Editing a nanobody against an HPP family protein

The target was an HPP family protein from Pseudonocardia acaciae, possibly just one domain of it. The site centred on a helix with exposed leucines flanked by charged residues.

Target sequence: MTVRVGDVMTAPVLTTTPRTEAADAALVIGLREITALPVLDDGRLVGMFTEADLLRCQRAAGRSDLLVEDVMVPVALVTTPGCDPAELAQVMRRRQVWTVPVLENGRLVGIITGNDLRARSDHPRVGTNRIAFGQ

Starting nanobody: QVQLVETGGGLVQAGGSLRLSCAASGNISSIRNMGWFRQAPGKQRELVAAIDLDGTPSYADSVKGRFTISRDNTKGSVYLQMNSLKPEDTAVYYCAAHAVDSLGRSSGYWGRGTQVTVSS

Here is the predicted structure of the unmutated complex.
């Protein structure tokens, strides 16, 4: 049996928007125990939001009224459901990227992490982003 | 929209107990996960405990065995029983809710916070 990214990815994906207050997006990250939220603007993937980036921005800005768009970072790497997980894992290690959106026909269909790739056969996803915190 | 109001904070001696309550109003049927965060002076806000719609809890390592989260889905309420309190637990405690509307859009809501102070 050939395992593909689509077989191990988390779907459906919880997302946020550029106009969302960053603290509210971080709340979702914490309550759902995930590490990142893809940022969609009118259905388009425009960035990634993490709690670590928020905390860094809050310390630098000295305030708590930031929007997701003030904190989000560019998407560094994307993949597809048909990709080989072993090859994806190698690229993720080389680029030091631990959370990768999965696109199909330009639409966000999932998210995949290093933990998802390590846990090959035993982690079905049931509608939440569950991302192991990196090292 | 959802509004959250915390009660039950206060001053307590180390080793004592407090029970925090949080009442939700508004679109309660949209609420999925609920939980408690805390922020101590000079520190970052951190998750203390979360509970899903089925009542399955999770806890920060620093509070496991001492704190118990529970919820009443009918009332949209969440509770935090805090036992064996330590001075390190001193913080403002915030109730939090993750809601999903009929279009599948996620929203996060915070309460205003309640102060918990644990004296030695």
């Amino acid at each position: 049996m050939t395992v593909r990214v689509g077989d191990v990815m988390t779907a459906p994906v919880l997302t946020t928007t550029p106009r969302t207050e960053a603290a509210d997006a971080a709340l979702v990250i914490g309550l759902r125990e995930i590490t990142a939220l893809p940022v969609l603007d009118d259905g388009r993937l425009v960035g990634m939001f993490t709690e670590a980036d928020l905390l860094r921005c809050q310390r630098a800005a000295g305030r708590s009224d930031l929007l997701v768009e003030d904190v989000m970072v560019p998407v560094a790497l994307v993949t597809t459901p048909g990709c080989d997980p072993a090859e994806l894992a190698q690229v993720m290690r080389r680029r030091q990227v631990w959370t990768v959106p999965v696109l199909e026909n330009g639409r966000l269909v999932g998210i995949i992490t290093g933990n998802d790739l390590r846990a090959r056969s035993d982690h079905p996803r049931v509608g939440t982003n569950r991302i192991a915190f990196g090292q | 929209q959802v509004q959250l109001v915390e009660t039950g904070g206060g001053l307590v001696q180390a080793g004592g107990s407090l029970r925090l309550s949080c009442a939700a109003s508004g679109n309660i049927s949209s609420i999925r996960n609920m939980g408690w965060f805390r922020q101590a002076p000079g520190k970052q806000r951190e998750l203390v405990a979360a509970i899903d719609l089925d009542g399955t809890p999770s806890y920060a390592d620093s509070v496991k065995g001492r704190f118990t989260i529970s919820r009443d889905n009918t009332k949209g309420s969440v509770y935090l029983q805090m036992n064996s309190l330590k001075p390190e637990d001193t913080a403002v405690y915030y109730c939090a809710a993750h809601a999903v509307d009929s279009l599948g859009r996620s929203s996060g809501y915070w309460g205003r916070g309640t102060q918990v102070t644990v004296s030695s």

All structures and outcomes here were computed with a structural model, so they are plausible predictions that have not been checked by measurement. Numbering runs sequentially along each chain, not by an antibody scheme, and residues belong to the nanobody unless marked as the target's.

At the start, framework residues F37, L47 and W110, together with A50 in CDR2 and A96 in CDR3, covered target L27, G30 and L31. Around this hydrophobic patch, hydrogen bonds joined N33 to the backbone of target L31, S58 to target E33, H98 to target R32, and W110 to target D24. Each candidate was made from, and compared with, the best design so far, called the parent.

The first candidate was G35Y, at a CDR1 glycine that only grazed target L31. It underperformed in silico. No reliable binding pose emerged, though a plausible reading is that there was too little room for a ring against the helix.

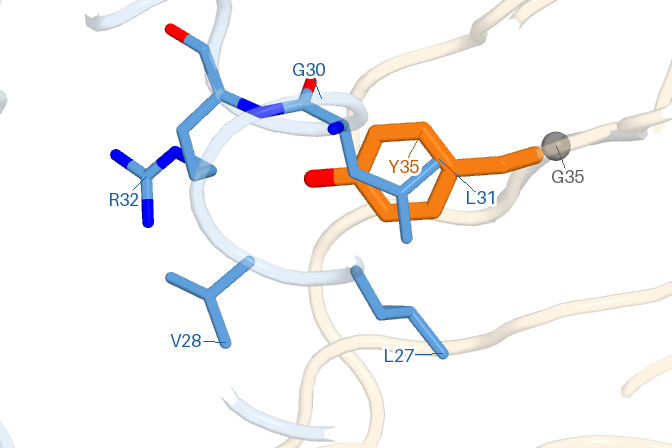
G35Y laid onto the parent's pose near target L27 and L31, with the old side chain gray, the new one orange and target residues blue, as in all close-ups. Dashes in these pictures mark polar contacts in a single prediction; the text follows the consensus of the predictions, so the two can differ.

G35L put an aliphatic side chain on the same glycine beside target L31. Binding was predicted to be weaker, again without a dependable pose. The two results suggest that this position had little tolerance for bulk.

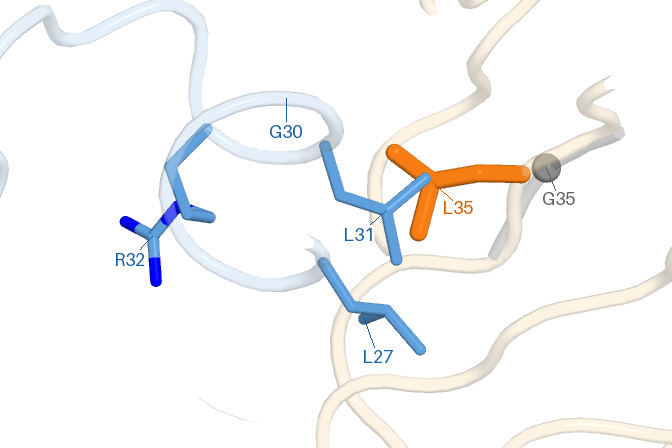
G35L laid onto the parent's pose near target L27, G30 and L31.

Y109I replaced a CDR3 tyrosine in faint contact with target L27. This candidate outperformed the parent in silico and took its place. The isoleucine touched that leucine just as faintly, so the contacts did not explain the gain.

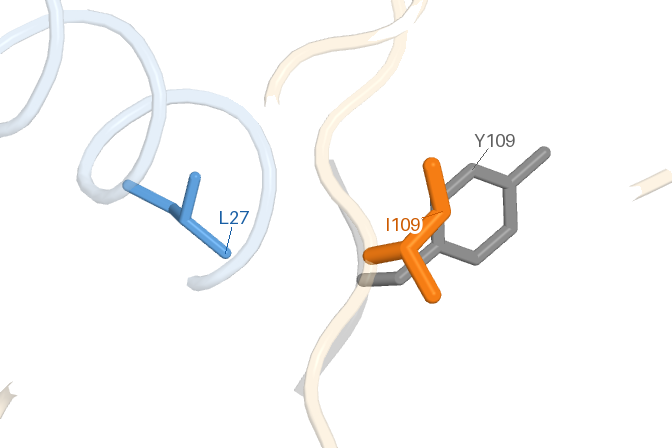
Y109I beside target L27.

A50I/G108N enlarged two small residues: A50 lay lightly against target L31, and G108 in CDR3 skimmed target D24, L27 and V28. The pair was predicted to bind far more weakly. The nanobody could not be placed with confidence, and either side chain may have crowded the helix.

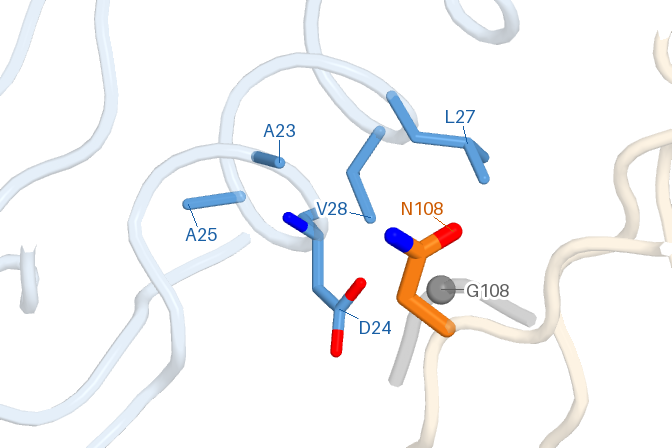
G108N laid onto the parent's pose near target D24, L27 and V28.

H98E/G104N changed two CDR3 positions. H98 had rested on target L14, V28 and R32, hydrogen bonding to the arginine, while G104 had no lasting contact. Predicted binding was far tighter, and both edits were carried forward. E98 formed a salt bridge with target R32, and N104 leaned on target P12. The backbones of N104 and S106 both hydrogen bonded to that of target T15, while V100 gained contact with target L14 and N33 with target L31. Charge pairing and a better anchored CDR3 probably helped, although neither edit was tested alone.

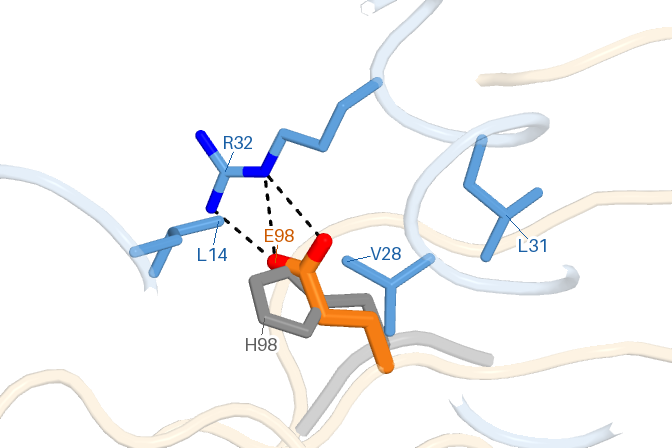
H98E among target L14, V28, L31 and R32.

N33T/I109V altered the CDR1 asparagine that lay against target L31 and R32 and bonded to the leucine's backbone, plus the isoleucine grazing target L27. It underperformed by a wide margin in silico and gave no trustworthy pose. Threonine may have lacked asparagine's reach, but the valine's share is unknown.

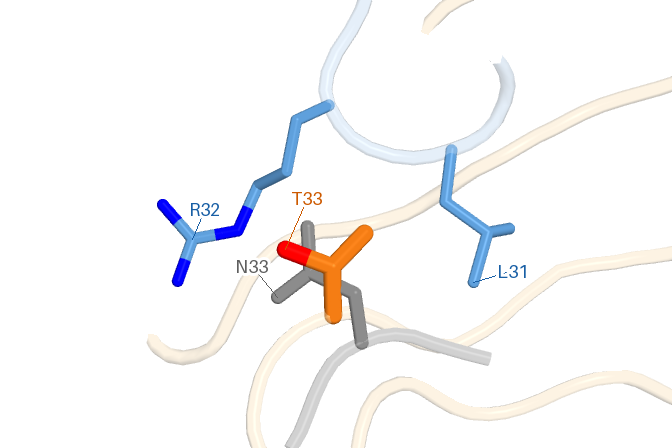
N33T beside target L31 and R32.

R105Y replaced a CDR3 arginine that brushed target T15 and T17. The candidate was predicted to bind much more weakly. The tyrosine settled against target T17, and W110 swapped a hydrogen bond to the backbone of target A23 for one to target D24. These small shifts did not readily explain so large a loss.

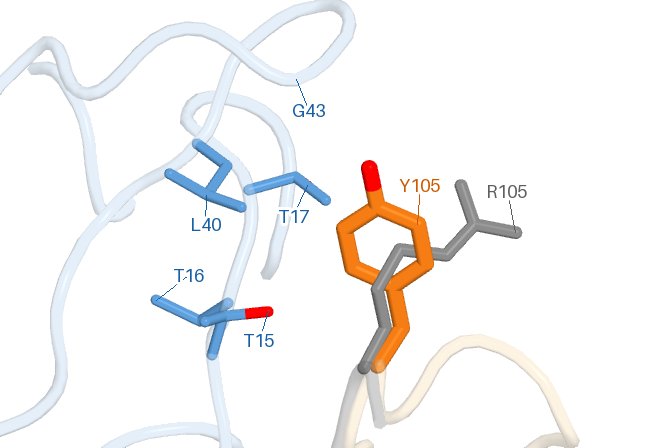
R105Y near target T15, T16 and T17.

In V100L/S107D, the old CDR3 valine sat on target L14 and the serine just reached target V28. Predicted binding weakened sharply, and no convincing pose was found. The longer leucine may have fitted poorly, or the aspartate may have been repelled by nearby target D24.

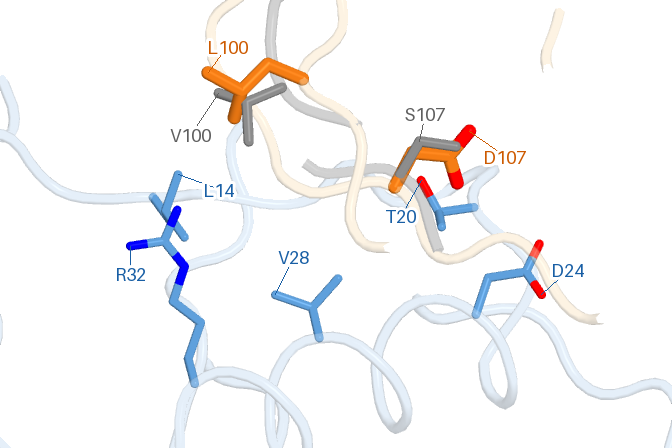
V100L/S107D laid onto the parent's pose near target L14, D24 and V28.

R105N/G108S changed two lightly engaged residues, the arginine by target T15 and T17 and the glycine over target D24, L27 and V28. In silico, it underperformed. N105 held no steady contact, while S108 pressed on target D24 and L27 and bonded to the aspartate's backbone. However, N104 lost its backbone bond to target T15, V100 left target L14, and E98 left target V28. The local gains seem to have come at the cost of unseating the loop.

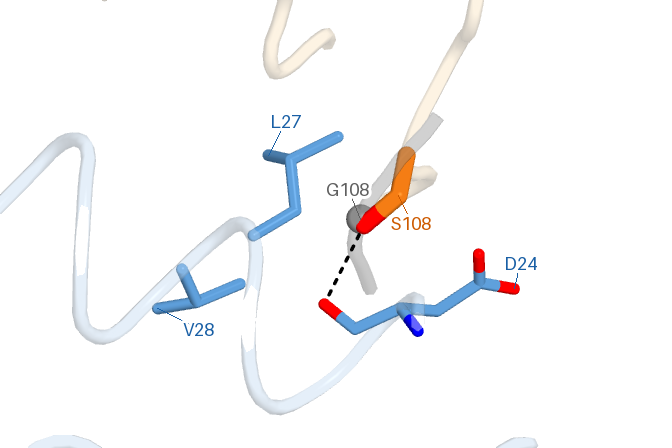
G108S against target D24, L27 and V28.

S106F replaced the CDR3 serine that hydrogen bonded to the backbone of target T15 and touched target V28. The result was weaker predicted binding. The ring reached target L14, but the bonds from positions 104 and 106 to target T15 disappeared, as did V100's contact with target L14. Added hydrophobic surface apparently could not repay the lost backbone pairing.

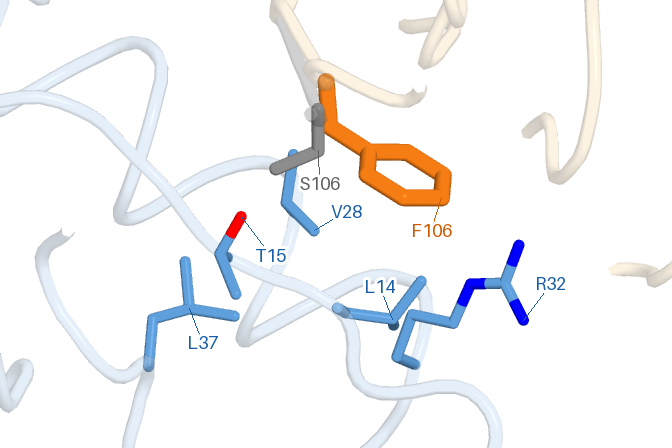
S106F near target L14, T15 and V28.

A96V enlarged an alanine nestled against target L27 and L31. It was predicted to bind more weakly. Valine kept both contacts, but F37 came off target L31 and W110 lost its bond to target A23, as though the extra bulk had propped the surfaces apart.

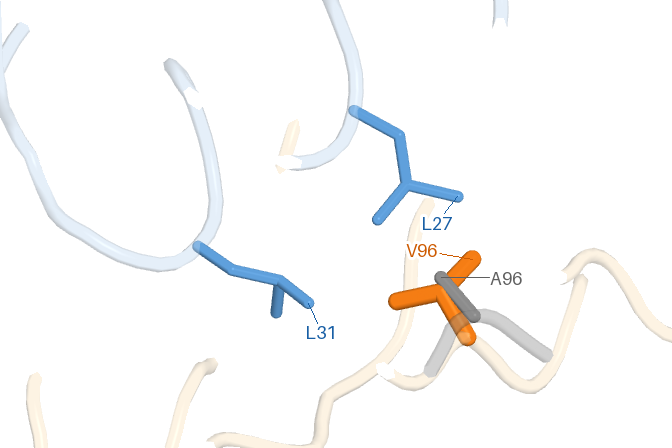
A96V against target L27 and L31.

I109Y restored the original tyrosine where isoleucine grazed target L27. Predicted binding was essentially unchanged, and the parent was retained. The contact stayed marginal, and isoleucine's earlier advantage may have depended on the previous CDR3 sequence.

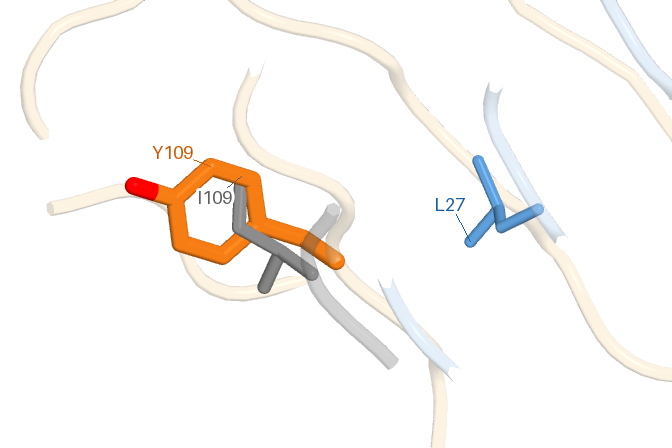
I109Y beside target L27.

G108P/I109V edited the glycine skimming target D24, L27 and V28 and its neighbour beside target L27. This candidate underperformed heavily in silico. Proline made closer contact with target D24 and L27, yet N104 and S106 both lost their backbone pairing with target T15. A rigid proline could have distorted the loop, though the valine cannot be ruled out.

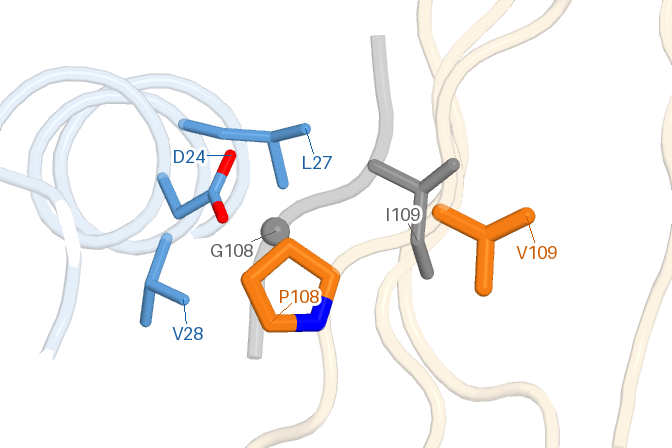
G108P/I109V near target D24, L27 and V28.

S107T/I109F changed the residues on either side of that glycine, which lightly touched target V28 and L27, respectively. It was predicted to bind more tightly and became the parent. T107 brushed target T20, D24 and V28, while F109 remained peripheral. N104 gained contact with target L14, although N33 lost its bond to target L31 and E98 its contact with target V28. CDR3 may have settled more favorably, but the credit cannot be assigned to either edit.

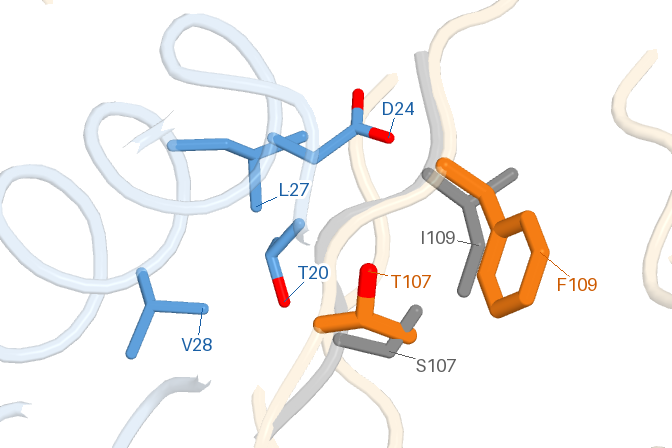
S107T/I109F near target T20, D24, L27 and V28.

N33I/M34L altered CDR1, where the asparagine rested on target L31 and R32 and the methionine scarcely reached target L31. The pair underperformed in silico. Both new residues kept those contacts, but A50 came away from target L31, and hydrogen bonds from S106 to target T15 and from W110 to target A23 were among the losses. The edits may have shifted how the whole binding face sat.

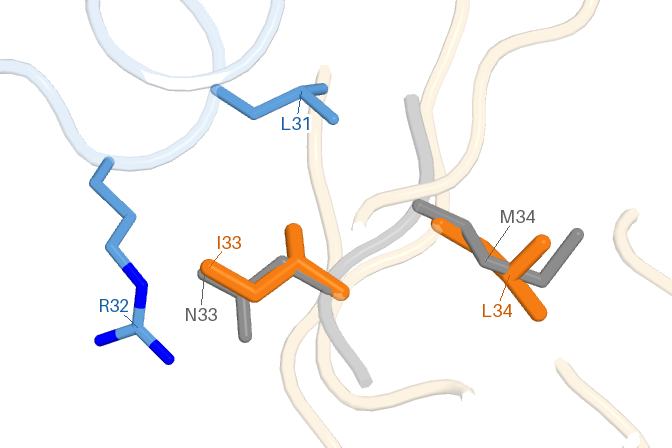
N33I/M34L beside target L31 and R32.

S58D/T107S replaced the CDR2 serine bonded to target E33 and reverted the threonine brushing target T20, D24 and V28. Binding was predicted to be far weaker. D58 lay against target E33, turning a hydrogen bond into a meeting of negative charges, and S107 grazed only target V28. Repulsion is a likely cause, though the reversion may have contributed.

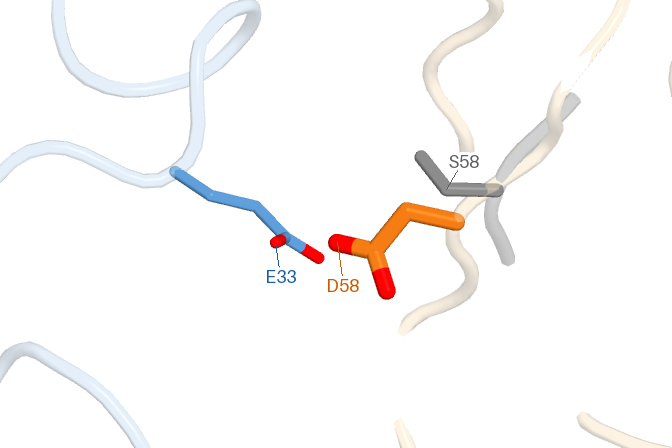
S58D beside target E33.

N33L/Y59F changed the asparagine on target L31 and R32, along with a CDR2 tyrosine that had no consistent target contact. It underperformed the parent in silico. L33 kept both contacts and F59 stayed uninvolved, but A50 left target L31, and the bonds from S58 to target E33 and from W110 to target A23 were lost. Asparagine may suit this partly polar spot better, although every replacement for it came with a second edit.

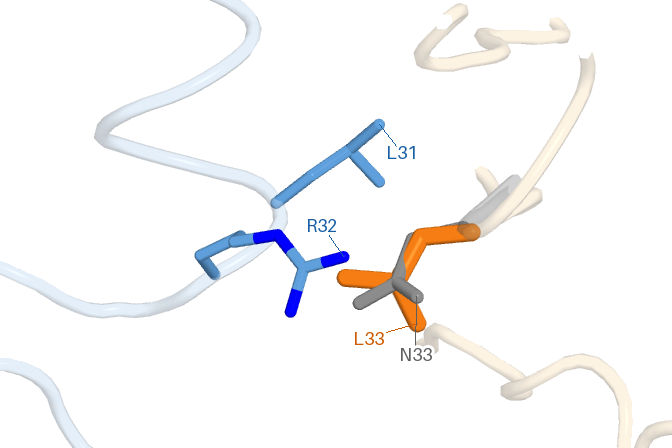
N33L beside target L31 and R32.

The best design overall was therefore the S107T/I109F candidate, which differed from the start by H98E/G104N/S107T/Y109F. It was predicted to bind far more tightly than the starting nanobody, with moderate confidence in the modelled interface.

Final sequence: QVQLVETGGGLVQAGGSLRLSCAASGNISSIRNMGWFRQAPGKQRELVAAIDLDGTPSYADSVKGRFTISRDNTKGSVYLQMNSLKPEDTAVYYCAAEAVDSLNRSTGFWGRGTQVTVSS

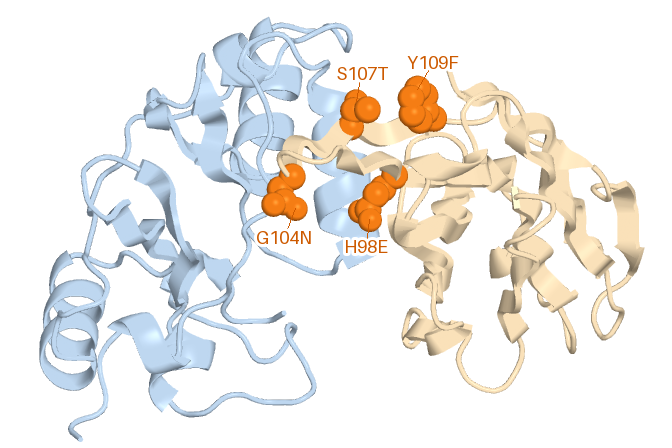
The whole final complex, with the target pale blue, the nanobody pale orange and side chains that differ from the start as orange spheres.

For this target, the predictions favor a hydrophobic face of F37, L47 and W110 over target L27, G30 and L31, with small residues at 35, 50, 96 and 108. At its rim they favor an acid at 98 for target R32, a neutral hydrogen bond donor at 58 for target E33, and asparagine at 33. They also favor a CDR3 that pairs with target T15 through the backbones of N104 and S106, rests V100 on target L14 and keeps R105. T107 and F109 were favored as a pair, despite their light contacts.

The predictions argue against bulk facing the helix, acids near target E33 and possibly target D24, and edits that buy one new contact by pulling CDR3 off target T15. The preferences at 35, 96, 105 and 106 rest on single edits, while the others come from paired edits or contacts alone and are less certain.